Student: The target is a bacterial RelE/ParE family toxin from a type II toxin-antitoxin system: MTYQIEYTESAIDDIAYFKKYERVLIVTAIEEQLTYEPIREVRNRKPMGANALARWEVRVGKYRIFYDVEVLDRVVLIKAVGWKAHNTLYIRGKEYPL

The starting antibody Fv is: VH: QVQLVQSGAEVKKPGASVKVSCKAFGYNFRYSIIHWVRQAPGQGLEWVGWISANFGETNYAQKFQGRVTMTRDTSISTAYMELSRLRSDDTAVYYCARLNPEGINLDIWGQGTMVTVSS VL: DIQMTQSPSSVSASVGDRVTIACRASESVGSYLNWYQQRPGKAPQLLIYAASSLQSGVPSRFSGSGSGTDFTLTINSLQPEDFATYYCQQSDSLPLTFGGGTKLEIK

What is the site like?

Tutor: A helical stretch presents Y21, V24, L25, V27 and T28, flanked by K20 and the acidic E31 and E32. Nearby strand and loop residues form a basic patch: R43, N44, R59, V60, G61 and K62. Target residues have no prefix, while H: and L: mark the binder's heavy and light chains, each numbered sequentially. All structures and outcomes here are computed, not measured.

Student: My budget covers only improved binders. Does H:F55→I with H:E102→H qualify? The phenylalanine rests on V27, and the glutamate forms a salt bridge with R43.

Tutor: It doesn't; predicted binding falls sharply, and no reliable pose emerges. Losing the ring or the charge could be responsible. The start remains our working design.

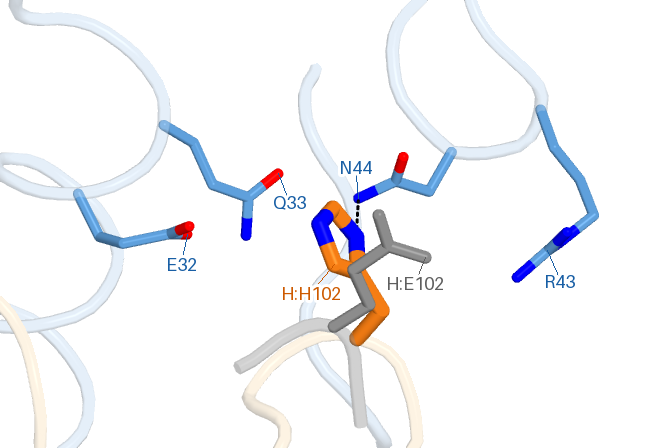
H:E102→H near R43 and N44, with the old side chain gray, the new one orange and target residues blue. The close-ups each come from a single predicted structure, whose polar contacts are dashed; the description keeps to bonds found in a majority of the models.

Student: Should H:N54→L with H:T58→S go into affinity maturation? In CDR-H2, H:N54 hydrogen-bonds to E31, while H:T58 has no steady contact.

Tutor: Yes; modelled binding rises greatly, making this the working design. H:L54 packs against E31 and the H:S58 backbone bonds to K20, though H:I33 and H:P101 lose contacts. The loop may sit better along the helix, but neither mutation can take sole credit.

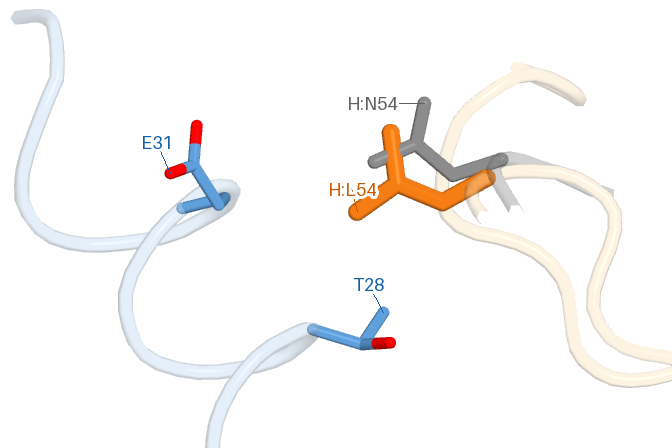
H:N54→L beside T28 and E31.

Student: I'm tempted to drop H:F55→L with L:S91→G. Would I miss a better binder? H:F55 covers V24 and V27; L:S91 makes no lasting contact.

Tutor: No, drop it; predicted binding declines. Leucine reaches only V24, and the glycine stays off the target. Poorer coverage of the valines is a plausible cause, as is a floppier CDR-L3.

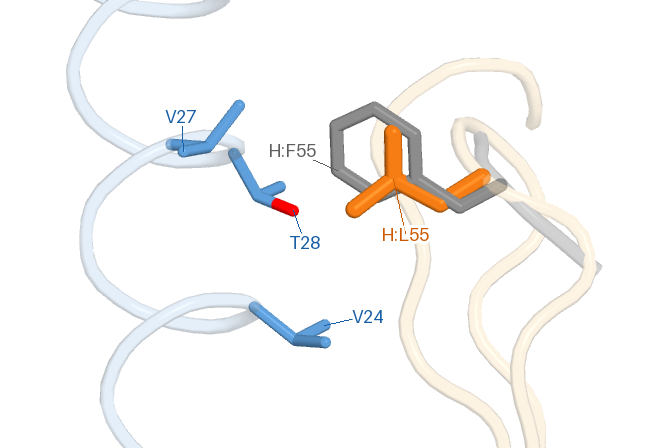
H:F55→L beside V24, V27 and T28.

Student: Would H:Y31→N with H:L99→F loosen the hold? H:Y31 in CDR-H1 lies against E31 and E32, and H:L99 in CDR-H3 grazes Y21 and L25.

Tutor: Yes, the modelled hold loosens greatly. Without a dependable pose, I can only suggest lost tyrosine packing or crowding by phenylalanine.

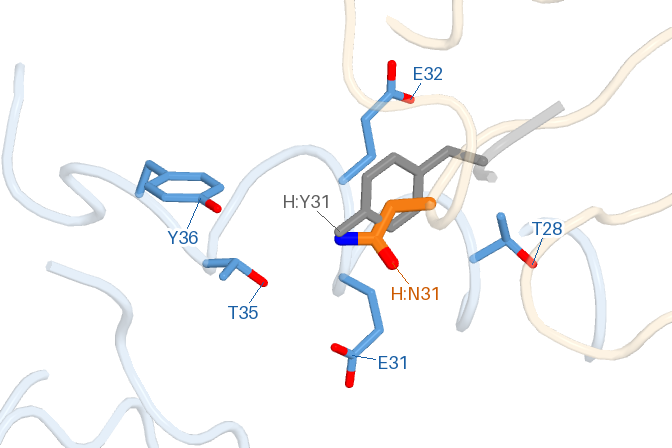
H:Y31→N near T28, E31 and E32.

Student: Briefly: H:W50→D with H:N59→H, and binding? In CDR-H2, the tryptophan contacts Y21 and V24, and the asparagine brushes K20.

Tutor: They are predicted to impair it. Histidine meets Y21, but aspartate makes no steady contact, and the H:S58 bond to K20 goes. A small acid probably cannot replace a broad ring on this nonpolar surface.

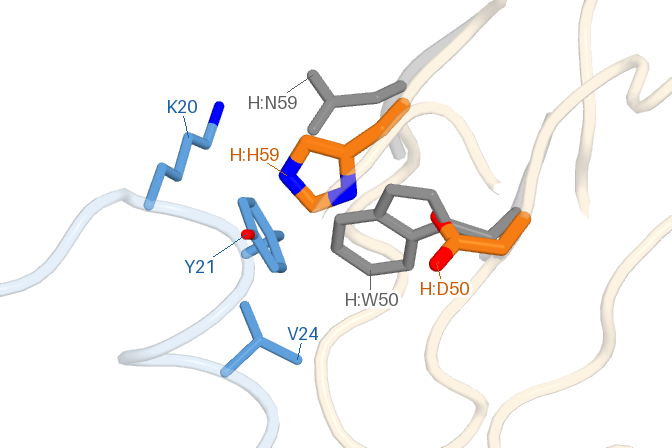
H:W50→D and H:N59→H near K20, Y21 and V24.

Student: Does H:F55→T alone, changing the ring on V24 and V27, earn a place in my budget?

Tutor: It doesn't; computed binding goes down. Threonine scarcely reaches V24, and H:S58 loses its bond to K20. The valines seem to need a large hydrophobic partner.

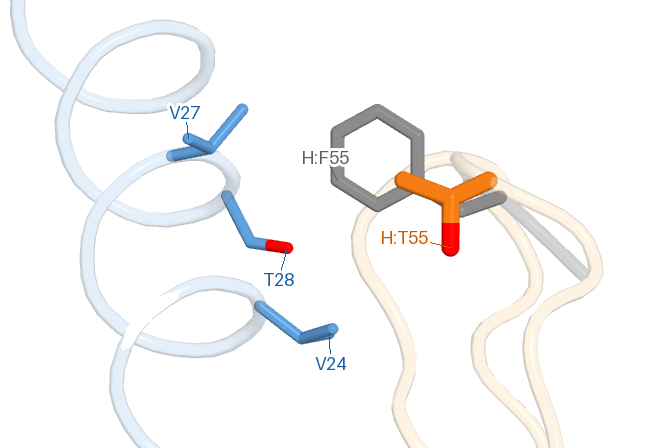
H:F55→T beside V24, V27 and T28.

Student: Should H:Y31→R with H:S58→K go into maturation? The tyrosine lies on E31 and E32, and the serine's backbone bonds to K20.

Tutor: No; the pair severely undermines predicted binding and leaves no trustworthy pose to explain why. A positive charge near those glutamates is apparently no guarantee.

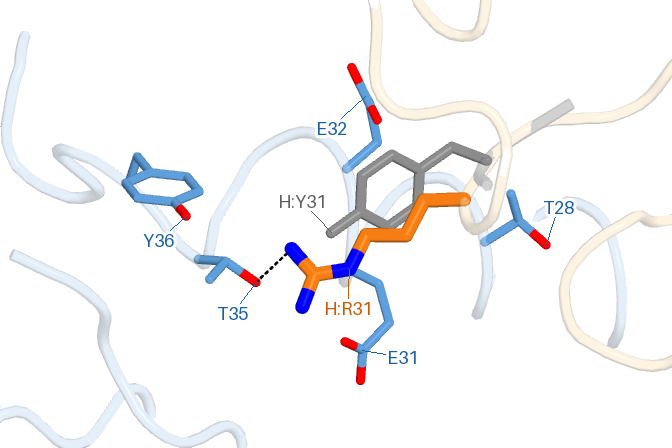
H:Y31→R near T28, E31 and E32.

Student: Would skipping H:Y31→L with H:E102→D cost me a better binder? H:Y31 contacts E31 and E32, while H:E102 now just skims G61.

Tutor: No; expected binding drops steeply. Yet leucine still touches both glutamates, aspartate makes a backbone bond with G61, and packing grows elsewhere, although the H:S58 bond disappears. The contacts don't readily explain so large a loss.

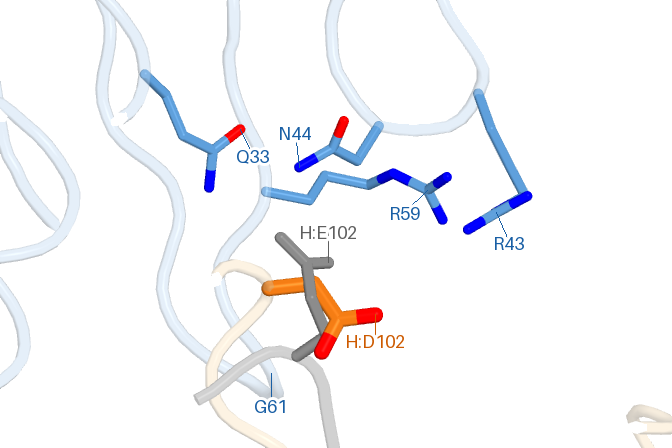
H:E102→D near R43, R59 and G61.

Student: Would you expect L:Y32→E to loosen the hold? This CDR-L1 tyrosine leans on K62 and hydrogen-bonds to its backbone.

Tutor: No, the predicted hold is about the same, so tyrosine stays. Glutamate preserves both interactions and touches G61, suggesting the ring is dispensable. Elsewhere, H:P101 gains a bond to Q33 as H:S58 loses its own to K20.

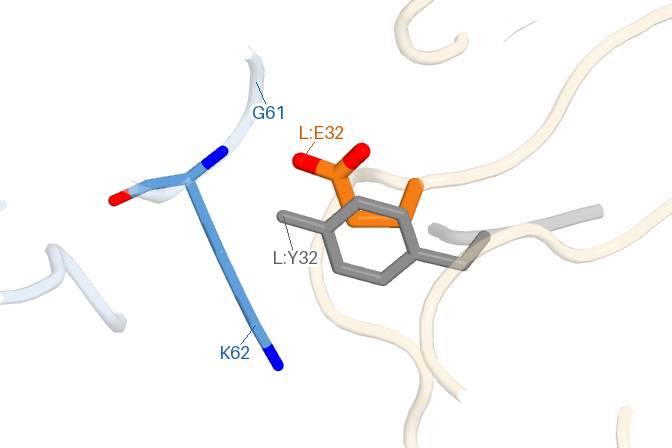
L:Y32→E beside G61 and K62.

Student: In short, what about H:G103→D with L:L94→M? The CDR-H3 glycine has no stable contact, and the CDR-L3 leucine sits against Y21.

Tutor: Predicted binding improves, and both join the working design. Aspartate forms salt bridges with R43 and R59, methionine keeps the Y21 contact, and H:E102 and H:I104 engage G61. Matching the basic patch is a likely reason, though this round doesn't separate the mutations.

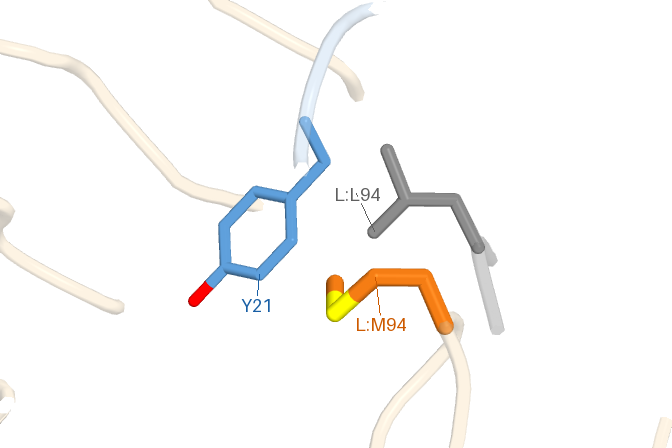
L:L94→M beside Y21.

Student: Is H:Y31→K with H:L99→I worth my budget? The tyrosine now spans T28, E31 and E32; the leucine grazes Y21 and L25.

Tutor: It isn't; modelled binding goes down. Lysine contacts both glutamates and bonds to the E31 backbone but misses T28, as does H:L54. Isoleucine grazes what leucine did, so lost T28 packing may be the cost.

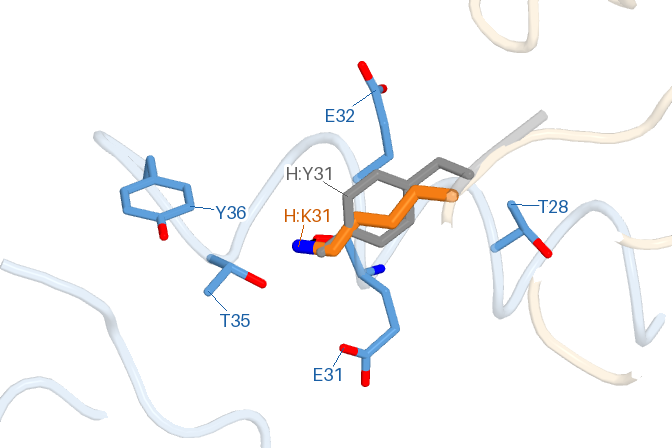
H:Y31→K near T28, E31 and E32.

Student: Should H:L99→W with H:E102→S go forward? H:L99 brushes Y21 and L25. H:E102 now pairs with R43, touches N44 and makes backbone bonds with R59 and G61.

Tutor: No; computed binding is far weaker. Serine keeps the G61 bond and hydrogen-bonds to Q33 and N44, but the salt bridge is gone. Tryptophan only skims L25. Lost charge and awkward bulk could both contribute.

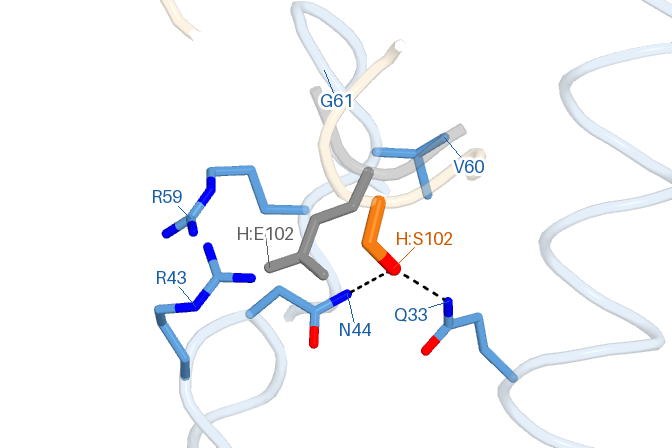
H:E102→S among Q33, R43, N44 and G61.

Student: If I drop H:I104→L, do I miss a better binder? This CDR-H3 isoleucine contacts L25 and G61.

Tutor: Yes; it is predicted to bind better and enters the working design. Leucine retains only the G61 contact, so the contacts don't explain the gain. Perhaps its different branching suits the loop.

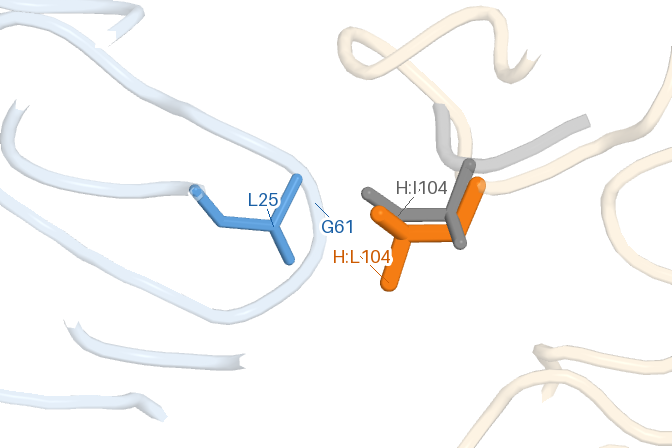
H:I104→L beside L25 and G61.

Student: Would H:N59→Q weaken the grip? The asparagine only just reaches K20.

Tutor: No, the modelled grip is essentially unchanged. The longer glutamine packs against K20, apparently to little benefit, so asparagine stays.

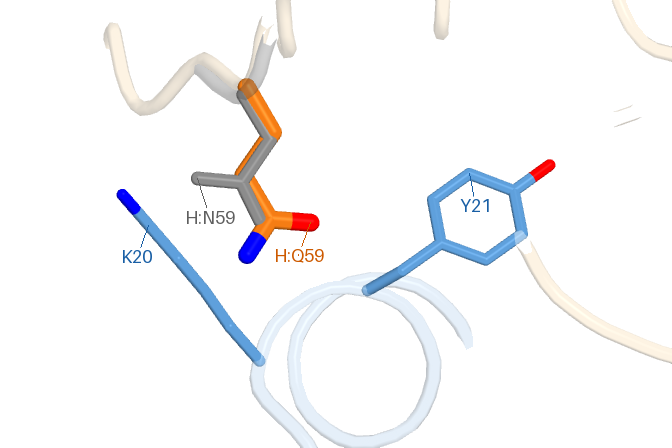
H:N59→Q near K20 and Y21.

Student: Briefly: H:H35→L together with H:N59→Q? The CDR-H1 histidine touches and hydrogen-bonds to Y21, while H:N59 brushes K20.

Tutor: They impair predicted binding. Leucine loses Y21, and glutamine now lies against it. Since H:N59→Q alone is neutral, losing the histidine and its hydrogen bond is the likely cause.

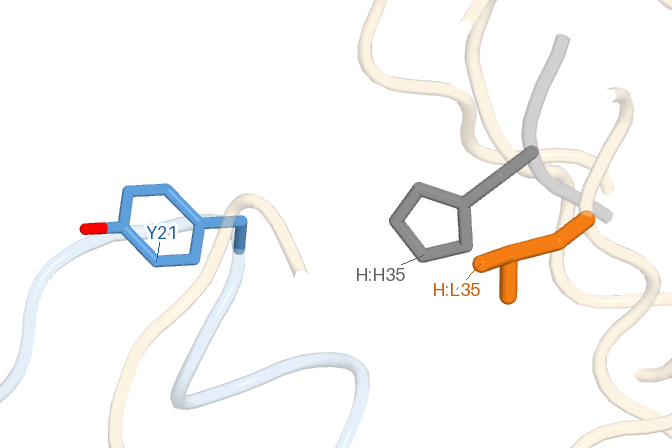
H:H35→L beside Y21.

Student: Does H:W50→Y with H:N59→R qualify for my budget? The tryptophan now covers K20, Y21 and V24; the asparagine grazes K20.

Tutor: It doesn't; expected binding falls. Both new residues contact only Y21, and the hydrogen bonds from H:H35 and H:S58 disappear. A smaller ring may be insufficient, though arginine could also disturb the fit.

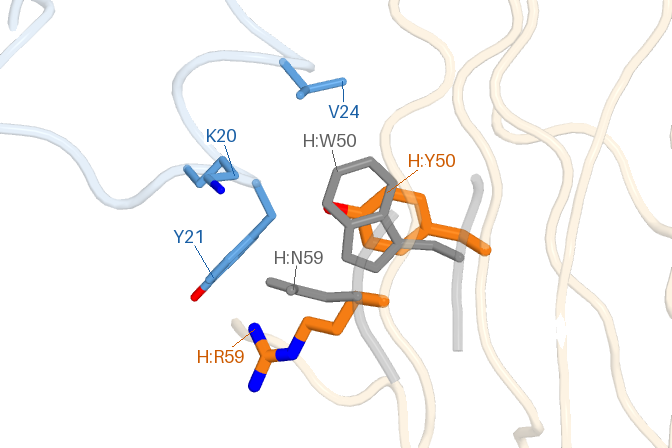
H:W50→Y and H:N59→R near K20, Y21 and V24.

Student: Does H:P101→M belong in maturation? This CDR-H3 proline shares a backbone hydrogen bond with G61.

Tutor: It's optional; predicted binding hardly changes, and proline stays. Methionine instead packs against L25, T28 and A29, possibly an even trade.

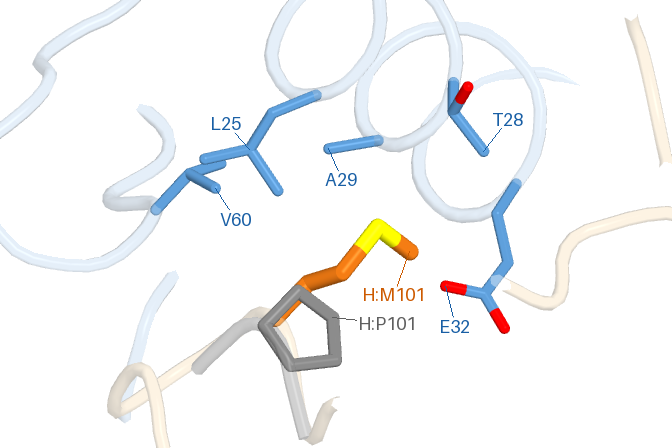
H:P101→M near L25, T28 and A29.

Student: Would I miss a better binder by dropping H:Y31→L alone? The tyrosine covers T28, E31 and E32.

Tutor: No, drop it; computed binding declines. Leucine keeps the glutamates but loses T28, and a new salt bridge from H:R30 to E31 doesn't compensate. Tyrosine's broad ring probably fits this end of the helix better.

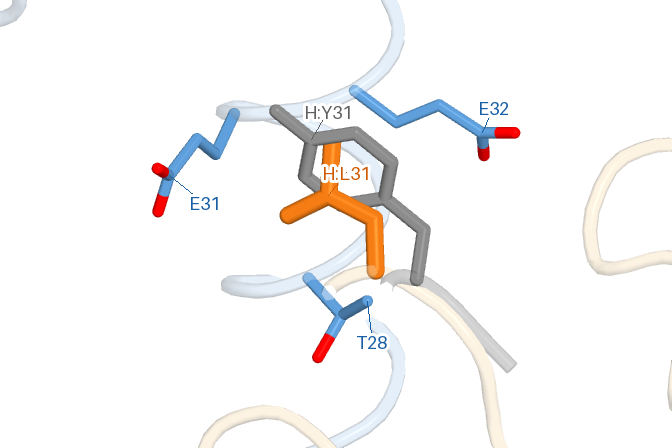
H:Y31→L beside T28, E31 and E32.

Student: Which design comes out best?

Tutor: The one carrying H:N54→L, H:T58→S, H:G103→D, H:I104→L and L:L94→M, predicted to bind far better than the start: VH: QVQLVQSGAEVKKPGASVKVSCKAFGYNFRYSIIHWVRQAPGQGLEWVGWISALFGESNYAQKFQGRVTMTRDTSISTAYMELSRLRSDDTAVYYCARLNPEDLNLDIWGQGTMVTVSS VL: DIQMTQSPSSVSASVGDRVTIACRASESVGSYLNWYQQRPGKAPQLLIYAASSLQSGVPSRFSGSGSGTDFTLTINSLQPEDFATYYCQQSDSMPLTFGGGTKLEIK

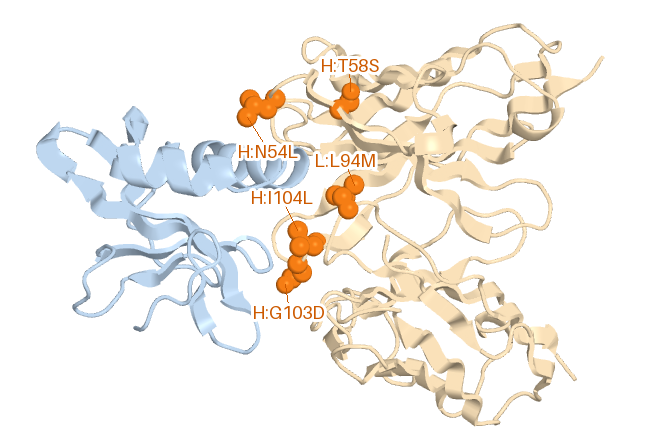
The final complex, with the target pale blue, the binder pale orange and side chains that differ from the start as orange spheres.

Student: So what does this target want?

Tutor: Along the helix, the predictions favor large aromatics: H:Y31 over T28, E31 and E32, H:F55 over V24 and V27, and probably H:W50 over K20, Y21 and V24. They also favor H:H35 hydrogen-bonding to Y21, and leucine at H:104 beside G61.

On the evidence of paired mutations, they favor acids at H:102 and H:103 facing R43 and R59, leucine at H:54 with serine at H:58, and methionine at L:94 against Y21. L:Y32 and L:D92 hold K62, and L:32, H:59 and H:101 each tolerate the one substitution tried alone.

The predictions argue against replacing the helix-facing rings with smaller or charged side chains. Less certainly, they discourage altering H:E102 or adding bulk at H:99.